# Nanobody recognition of a hydrogenase expression/formation protein

The target was a hydrogenase expression/formation protein from Gammaproteobacteria, possibly a single domain of it. The site consisted of helical surfaces bearing both hydrophobic and acidic side chains, together with an adjoining loop. The binder was a nanobody (VHH) of 114 residues.

Target sequence: MPSTLIRLMIEQQDYPVVDTTTLDDFLQAQPHSVLFFTGDPKKYPESDDVAVILPELAAHFAGRFRVAVVAREAEEALQQRFPFSSWPALVFLRGEHYLGAITRVQNWSDYLGEIERLLGAEALHLRGVGIPVIATGVVQG

Starting nanobody: QVQLVESGGGLVQAGGSLRLSCAASGSIAGAYRAGWYRQAPGKQRELVAAILRSGFLMYADSVKGRFTLSRDNAKNTVYLQMNSLKPEDTAVYYCNVLTETAYWGQGTQVTVSS

Predicted starting complex, target first:
Amino acid sequence: MPSTLIRLMIEQQDYPVVDTTTLDDFLQAQPHSVLFFTGDPKKYPESDDVAVILPELAAHFAGRFRVAVVAREAEEALQQRFPFSSWPALVFLRGEHYLGAITRVQNWSDYLGEIERLLGAEALHLRGVGIPVIATGVVQG
Amino acid sequence: QVQLVESGGGLVQAGGSLRLSCAASGSIAGAYRAGWYRQAPGKQRELVAAILRSGFLMYADSVKGRFTLSRDNAKNTVYLQMNSLKPEDTAVYYCNVLTETAYWGQGTQVTVSS
Repeated sequence: MPSTLIRLMIEQQDYPVVDTTTLDDFLQAQPHSVLFFTGDPKKYPESDDVAVILPELAAHFAGRFRVAVVAREAEEALQQRFPFSSWPALVFLRGEHYLGAITRVQNWSDYLGEIERLLGAEALHLRGVGIPVIATGVVQG
Repeated sequence: QVQLVESGGGLVQAGGSLRLSCAASGSIAGAYRAGWYRQAPGKQRELVAAILRSGFLMYADSVKGRFTLSRDNAKNTVYLQMNSLKPEDTAVYYCNVLTETAYWGQGTQVTVSS
């Protein structure tokens, strides 16, 4: 069960809750997505802190990404697909390609800097050590 | 319903200090976030400092090390101590408290002259 605060966030922001069957449709609906992996808020009390911060981040970036919350029962399976080591986590994607994660609660300016970096990252499967590039007019091996 | 009243703003010379206070009409002990935003003319409102229910403190880079946020739950008051003020800190400062609803004060002007 989500905490009271996480439930309120979902309702007030109208954030979708995704699972393994609904995730791909969500990812295809916009170029950048953020998945909120809350974990168990009793075990990871920082999950409530992130739930306070996330709507402010979304507003600051003015629609440069759409947010979904990961259904608790889907967290383990989706963590294997988008790995991260600490809870809670914000997982950043371009389409279905994993850009990276921000874990635990962070300082405001650290969030802003890291999100700008992640949103500017190239797709990892198109270059060298898993960062290939597929772009109209630019082709690299 | 919580009302927030800011005080402590004013005109100060660069290098000076001010202490802003935000008095709440009701308990803020369980607030998920309490803090300060500011808005300079022609700019968007920006976060200055906030304290989360966990006690985690957030500061904008531009004020880190100069501003200190504190909370007195017994007085239902949030404070912002502003030291080493710069002309760039000139703005209307707004208190913000988040419970199930976000509450905003009316703002207090801070003007830093060179």

Residues are numbered sequentially along each chain, not by an antibody convention. All structures and effects on binding were computed, and none was measured. A script chose the mutations, and each candidate was made from and compared with the working design, the most favorable sequence up to that point.

## The CDR loops over the helices and adjoining loop

The first candidate, Y32I/R33L, gave a large predicted loss. In the starting nanobody, Y32 of CDR1 rested on target L5, while R33 lay against target V52 and formed a salt bridge with E56. The mutations removed an aromatic ring and a positive charge together. The candidate could not be placed reliably on the target, so its contacts could not show which mattered.

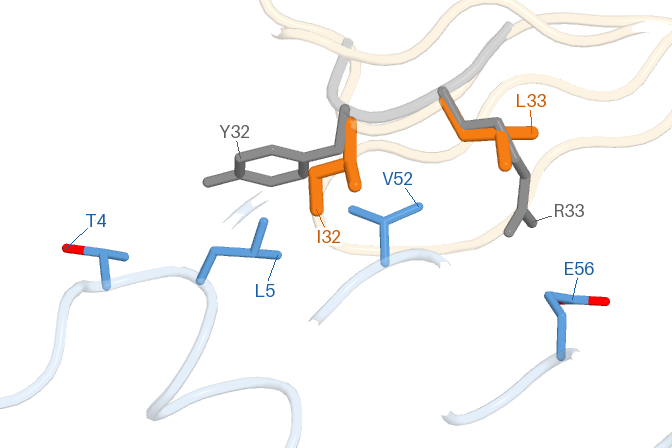
Y32I/R33L is overlaid near target T4, L5, V52 and E56, with old side chains gray, new ones orange and target residues blue. Dashes in these pictures mark polar contacts in a single prediction; the text goes by what most predictions agree on, which may be fewer bonds.

Y32T/E100D was predicted to diminish binding. Y32 had covered target L5, and E100 of CDR3 had leaned on target L8. Both replacements were shorter and may have fallen short of these leucines, although the modelled complex was too uncertain to confirm it.

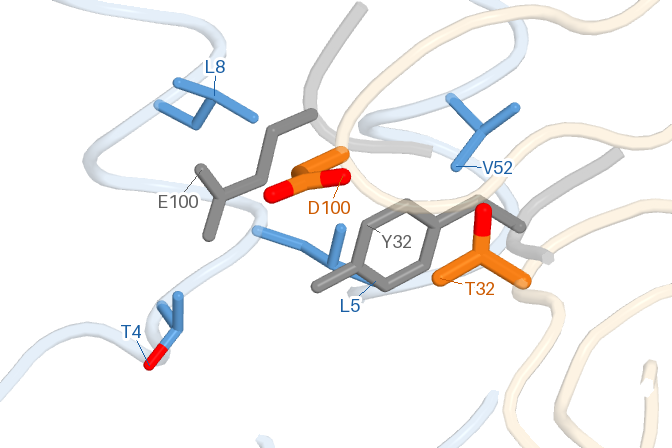
Y32T/E100D is shown with target T4, L5, L8 and V52.

In CDR2, R53K/F56M brought a large predicted loss. R53 had formed a salt bridge with target D48, and F56 had lain along the target loop at V105, Q106 and N107. Lysine kept the charge without arginine's broad hydrogen-bonding group, and methionine kept hydrophobicity without a flat ring. Either difference could have counted, as no dependable binding arrangement emerged.

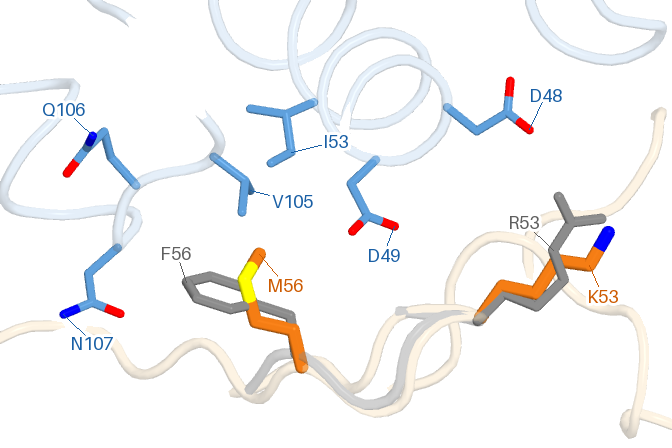
R53K/F56M is overlaid near target D48, D49 and V105 to N107.

The outcome for Y32V/F56Y was a predicted loss. Valine offered target L5 less surface than tyrosine had, while the ring facing the target loop acquired a hydroxyl group. Keeping position 56 aromatic was not enough in this pairing, but the candidate's placement was uncertain and neither mutation could be singled out.

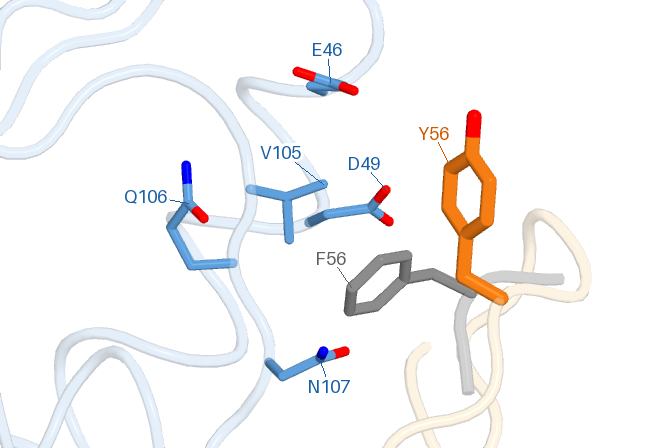
F56Y is overlaid near target D49, V105, Q106 and N107.

## The region around W108 and the acidic helix

Y59W, at the end of CDR2, produced a predicted gain and became the working design. Y59 had only grazed target W108 and S109, whereas W59 made a backbone hydrogen bond to W108. Binder L52 also reached target V52, and binder E100 drew away from target L8. Since the new bond involved backbone, the benefit may have come from a small shift in seating more than from the indole itself.

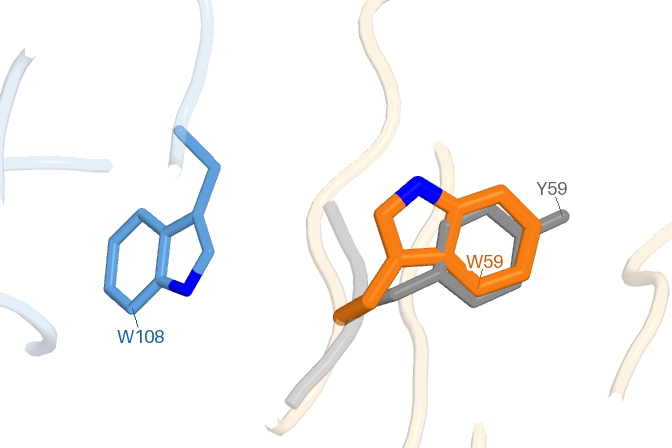
Y59W is shown in an overlay beside target W108.

R33H/T99D was predicted to weaken binding, and the working design was unchanged. H33 still met target V52 but lacked arginine's salt bridge to E56, and the bridge from binder R53 to target D48 also disappeared. In CDR3, position 99 merely exchanged a faint contact with target L8 for one with L5, while binder L98 settled against L5. The lost ion pairs, or an added negative charge near an acidic site, might have been responsible.

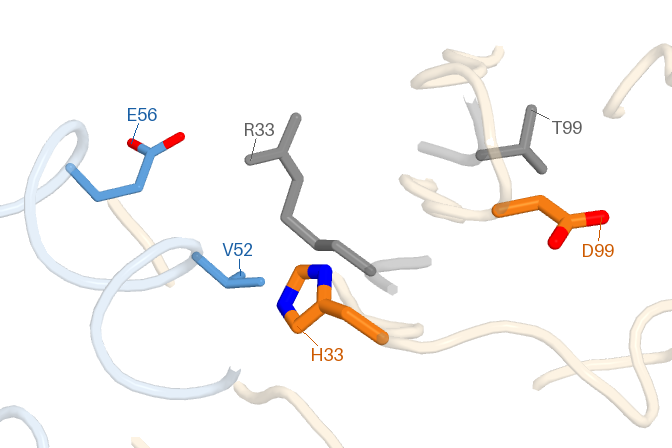
R33H/T99D is shown with target V52 and E56.

A large predicted loss followed Y32L/M58N. Besides removing the ring over target L5, it replaced M58 of CDR2, which had spanned target I53, E56 and W108. A short, polar asparagine seemed poorly suited to that largely hydrophobic patch, though there was no trustworthy model of the complex to inspect.

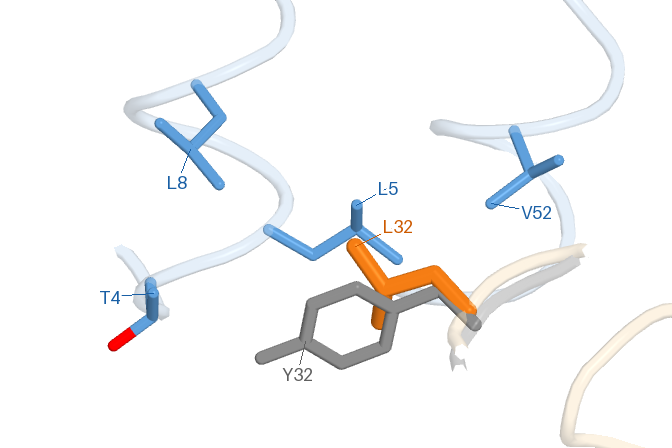
Y32L is overlaid near target T4, L5, L8 and V52.

M58F alone was predicted to diminish binding sharply, and the nanobody no longer had a well-defined position on the target. Phenylalanine is hydrophobic, so that property was evidently insufficient. The space among target I53, E56 and W108 probably suited a slender, flexible methionine better than a rigid ring.

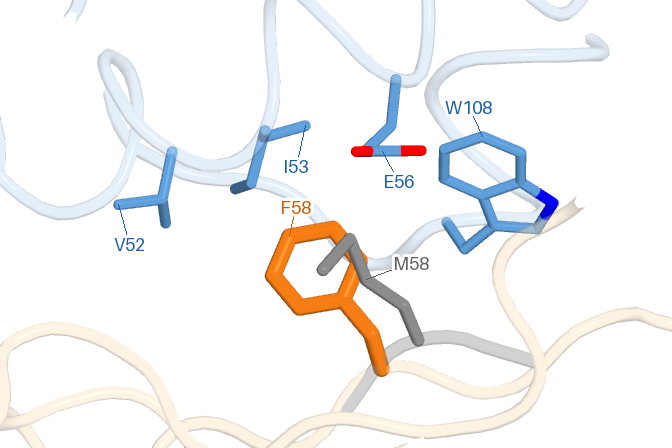
M58F is shown with target V52, I53, E56 and W108.

R33L/W59I yielded a large predicted gain, and both mutations entered the working design. L33 kept the contact with target V52 and gave up the salt bridge to E56. I59 only brushed target W108, and the bridge between binder R53 and target D48 was lost as well.

These contacts did not explain the gain, and neither mutation was tested alone. Leucine may have been a good match for the nonpolar V52. The result did show that the salt bridge from position 33 was dispensable here, which cast suspicion on Y32I in the first candidate.

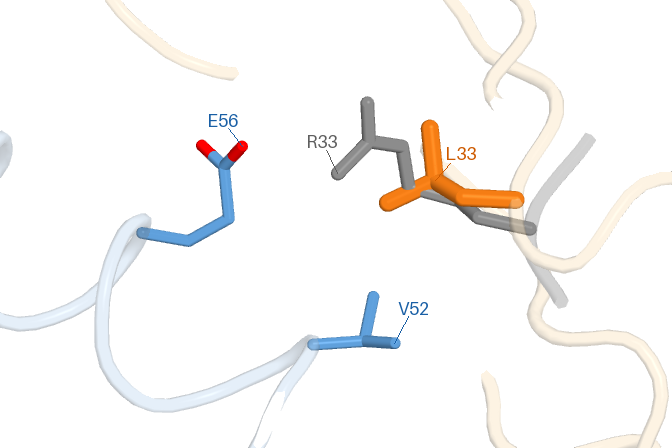
R33L is shown with target V52 and E56.

## CDR2 and the neighboring tyrosine

With Y32K/I59P came a large predicted loss. Lysine put a charge where tyrosine had covered target L5. Proline, replacing an isoleucine at the edge of target W108, restricted the backbone and removed its amide hydrogen. Both were plausible causes, but the model did not settle on a credible complex.

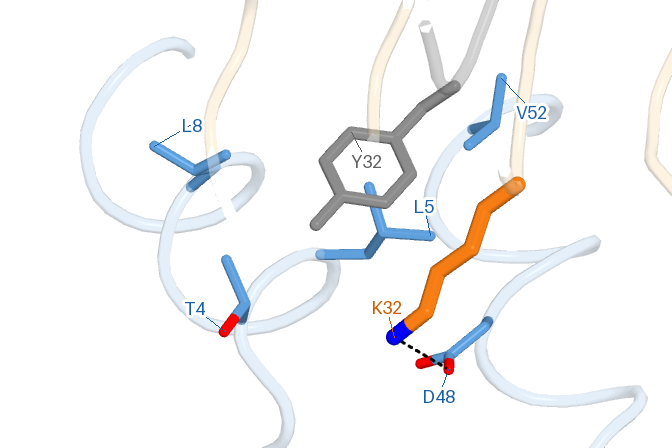
Y32K is shown with target T4, L5, L8, D48 and V52.

L52N/I59S was predicted to reduce binding greatly. Binder L52 had nestled against target D49, V52 and I53, while I59 had only skimmed W108. Both became polar, and the resulting geometry was unreliable. Losing leucine's hydrophobic contact seemed the likelier cause, although the pairing left that unproven.

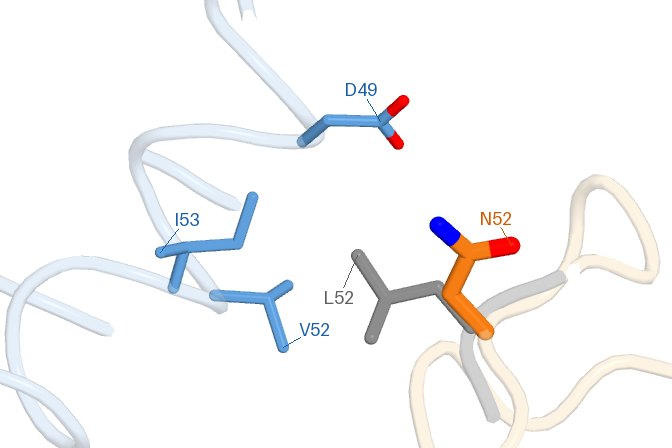
L52N is overlaid near target D49, V52 and I53.

S54V/L57S was predicted to boost binding and was carried forward. S54 had hydrogen-bonded to target D49, whereas V54 fitted against both D49 and V105, joining the helix to the loop. Position 57 remained marginal to target W108 as either residue. The added nonpolar contact suggested valine as the contributor, but it was not tested separately.

The surrounding interface also shifted. Binder R53 formed a salt bridge with target D49, Y32 reached target D48, and L98 met target V52. Meanwhile, binder L47 left target W108, and L52 withdrew from target D49 and V52.

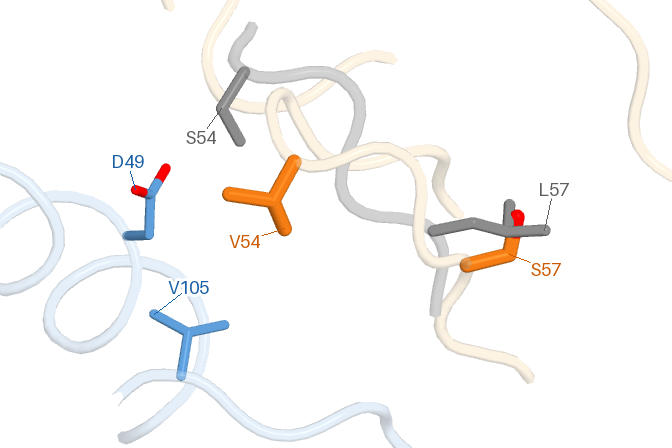
S54V/L57S is shown with target D49 and V105.

## CDR3 and the flanking contacts

E100V left predicted binding essentially unchanged and was not retained. The glutamate had lain at the fringe of target T4 and L5, and valine was equally peripheral to T4 and L8. Exchanging charge for hydrophobicity probably mattered little because neither side chain engaged the target closely.

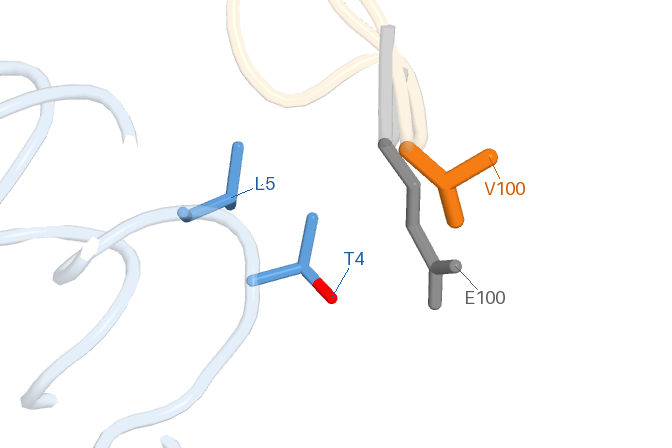
E100V is shown with target T4 and L5.

L98M/E100V was likewise neutral for predicted binding and was set aside. M98 covered target L5 and V52 as leucine had, and V100 stayed at the margin. Binder Y32 gained contact with target D49, while V54 lost D49 and F56 lost V105. The backbone hydrogen bond from I59 to target W108, present in the working design by then, also disappeared. Methionine appeared to be an adequate substitute at 98.

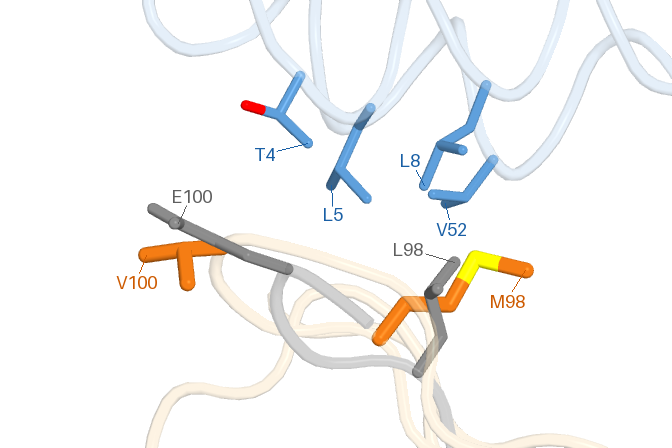
L98M/E100V is shown with target T4, L5, L8 and V52.

Y32K/M58L led to a large predicted loss. Y32 had covered target L5, D48 and V52, but K32 formed a salt bridge with E56 instead. Position 58 moved from target I53, E56 and W108 to T4, L5 and L8. The nanobody had adopted a different orientation, so the new ion pair belonged to another, less favorable arrangement.

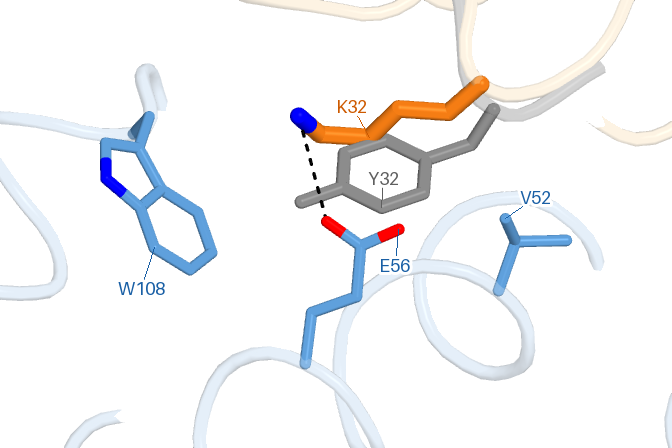
Y32K is shown in an overlay with target V52, E56 and W108.

F56P on its own was predicted to diminish binding severely, leaving no convincing model of the complex. Proline removed the ring that had lain along target V105, Q106 and N107, and it also constrained the CDR2 backbone. Lost surface and an altered loop shape could each have contributed.

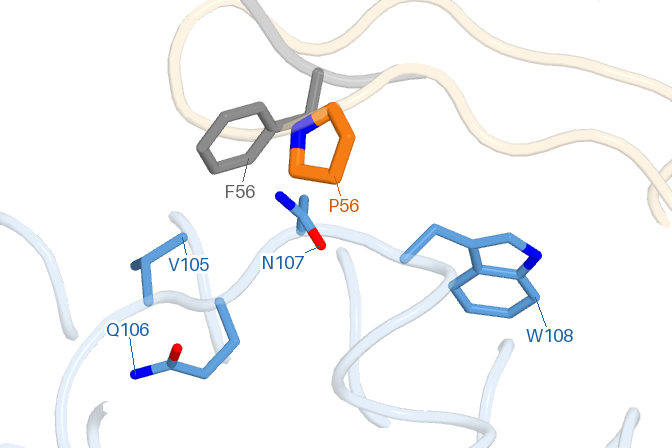
F56P is overlaid near target V105, Q106, N107 and W108.

T99I/E100V made no appreciable difference to predicted binding and was not adopted. I99, like threonine, scarcely reached target L5. V100 came to rest against target T4, and binder Y32 added a contact with target D49. Extra hydrophobic surface at this edge apparently offered little.

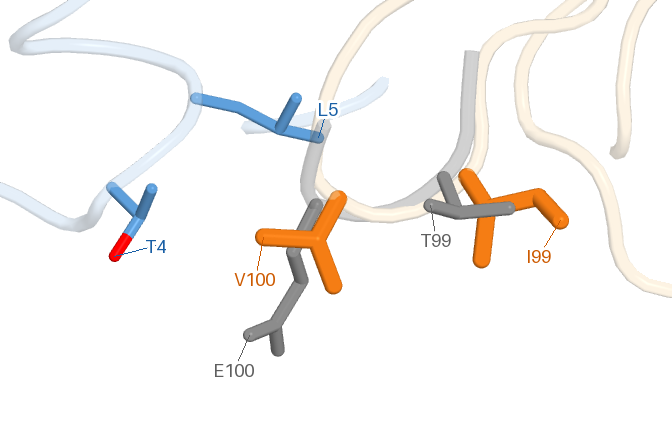
T99I/E100V is shown with target T4 and L5.

## The assembled interface

The best design was the one obtained with S54V/L57S. It carried R33L/S54V/L57S/Y59I relative to the start, position 59 having passed through tryptophan. It showed a large predicted gain over the starting nanobody, and its interface was modelled with confidence.

Final nanobody: QVQLVESGGGLVQAGGSLRLSCAASGSIAGAYLAGWYRQAPGKQRELVAAILRVGFSMIADSVKGRFTLSRDNAKNTVYLQMNSLKPEDTAVYYCNVLTETAYWGQGTQVTVSS

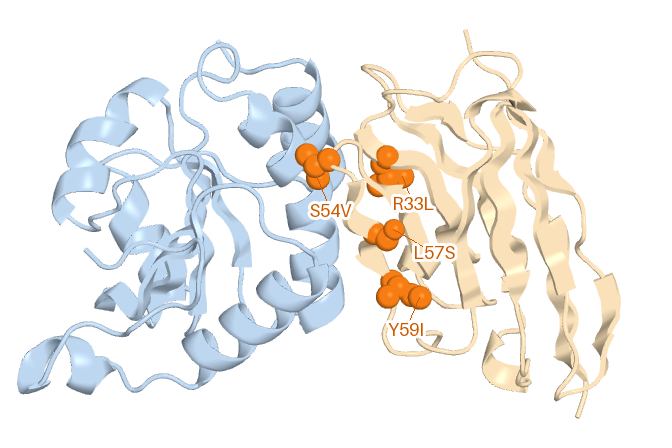
The final complex is shown with the target pale blue, the binder pale orange and side chains that differ from the start as orange spheres.

The predictions favored nonpolar coverage of the target's helices: binder Y32 over L5, D48 and V52, L33 on V52, L52 on I53, and leucine or methionine at 98 against L5 and V52. They favored flexible M58 among target I53, E56 and W108, aromatic F56 along the V105 to N107 loop, and a small hydrophobic V54 between D49 and V105.

Polar contacts completed the modelled interface. Binder R53 paired with target D49, framework Y37 hydrogen-bonded to E56 with L47 alongside, and I59 made a backbone hydrogen bond to W108. A salt bridge from position 33 to E56 was not required, and hydrophobic substitutions at 99 and 100 changed little.

The clearest mutations to avoid were phenylalanine at 58 and proline at 56, each a large predicted loss by itself. Every candidate that replaced Y32 also fared worse, as did those with asparagine at 52 or 58, or proline or serine at 59, though always alongside another mutation. Overall, the predictions favored keeping Y32, F56 and M58 and fitting compact hydrophobic side chains around them.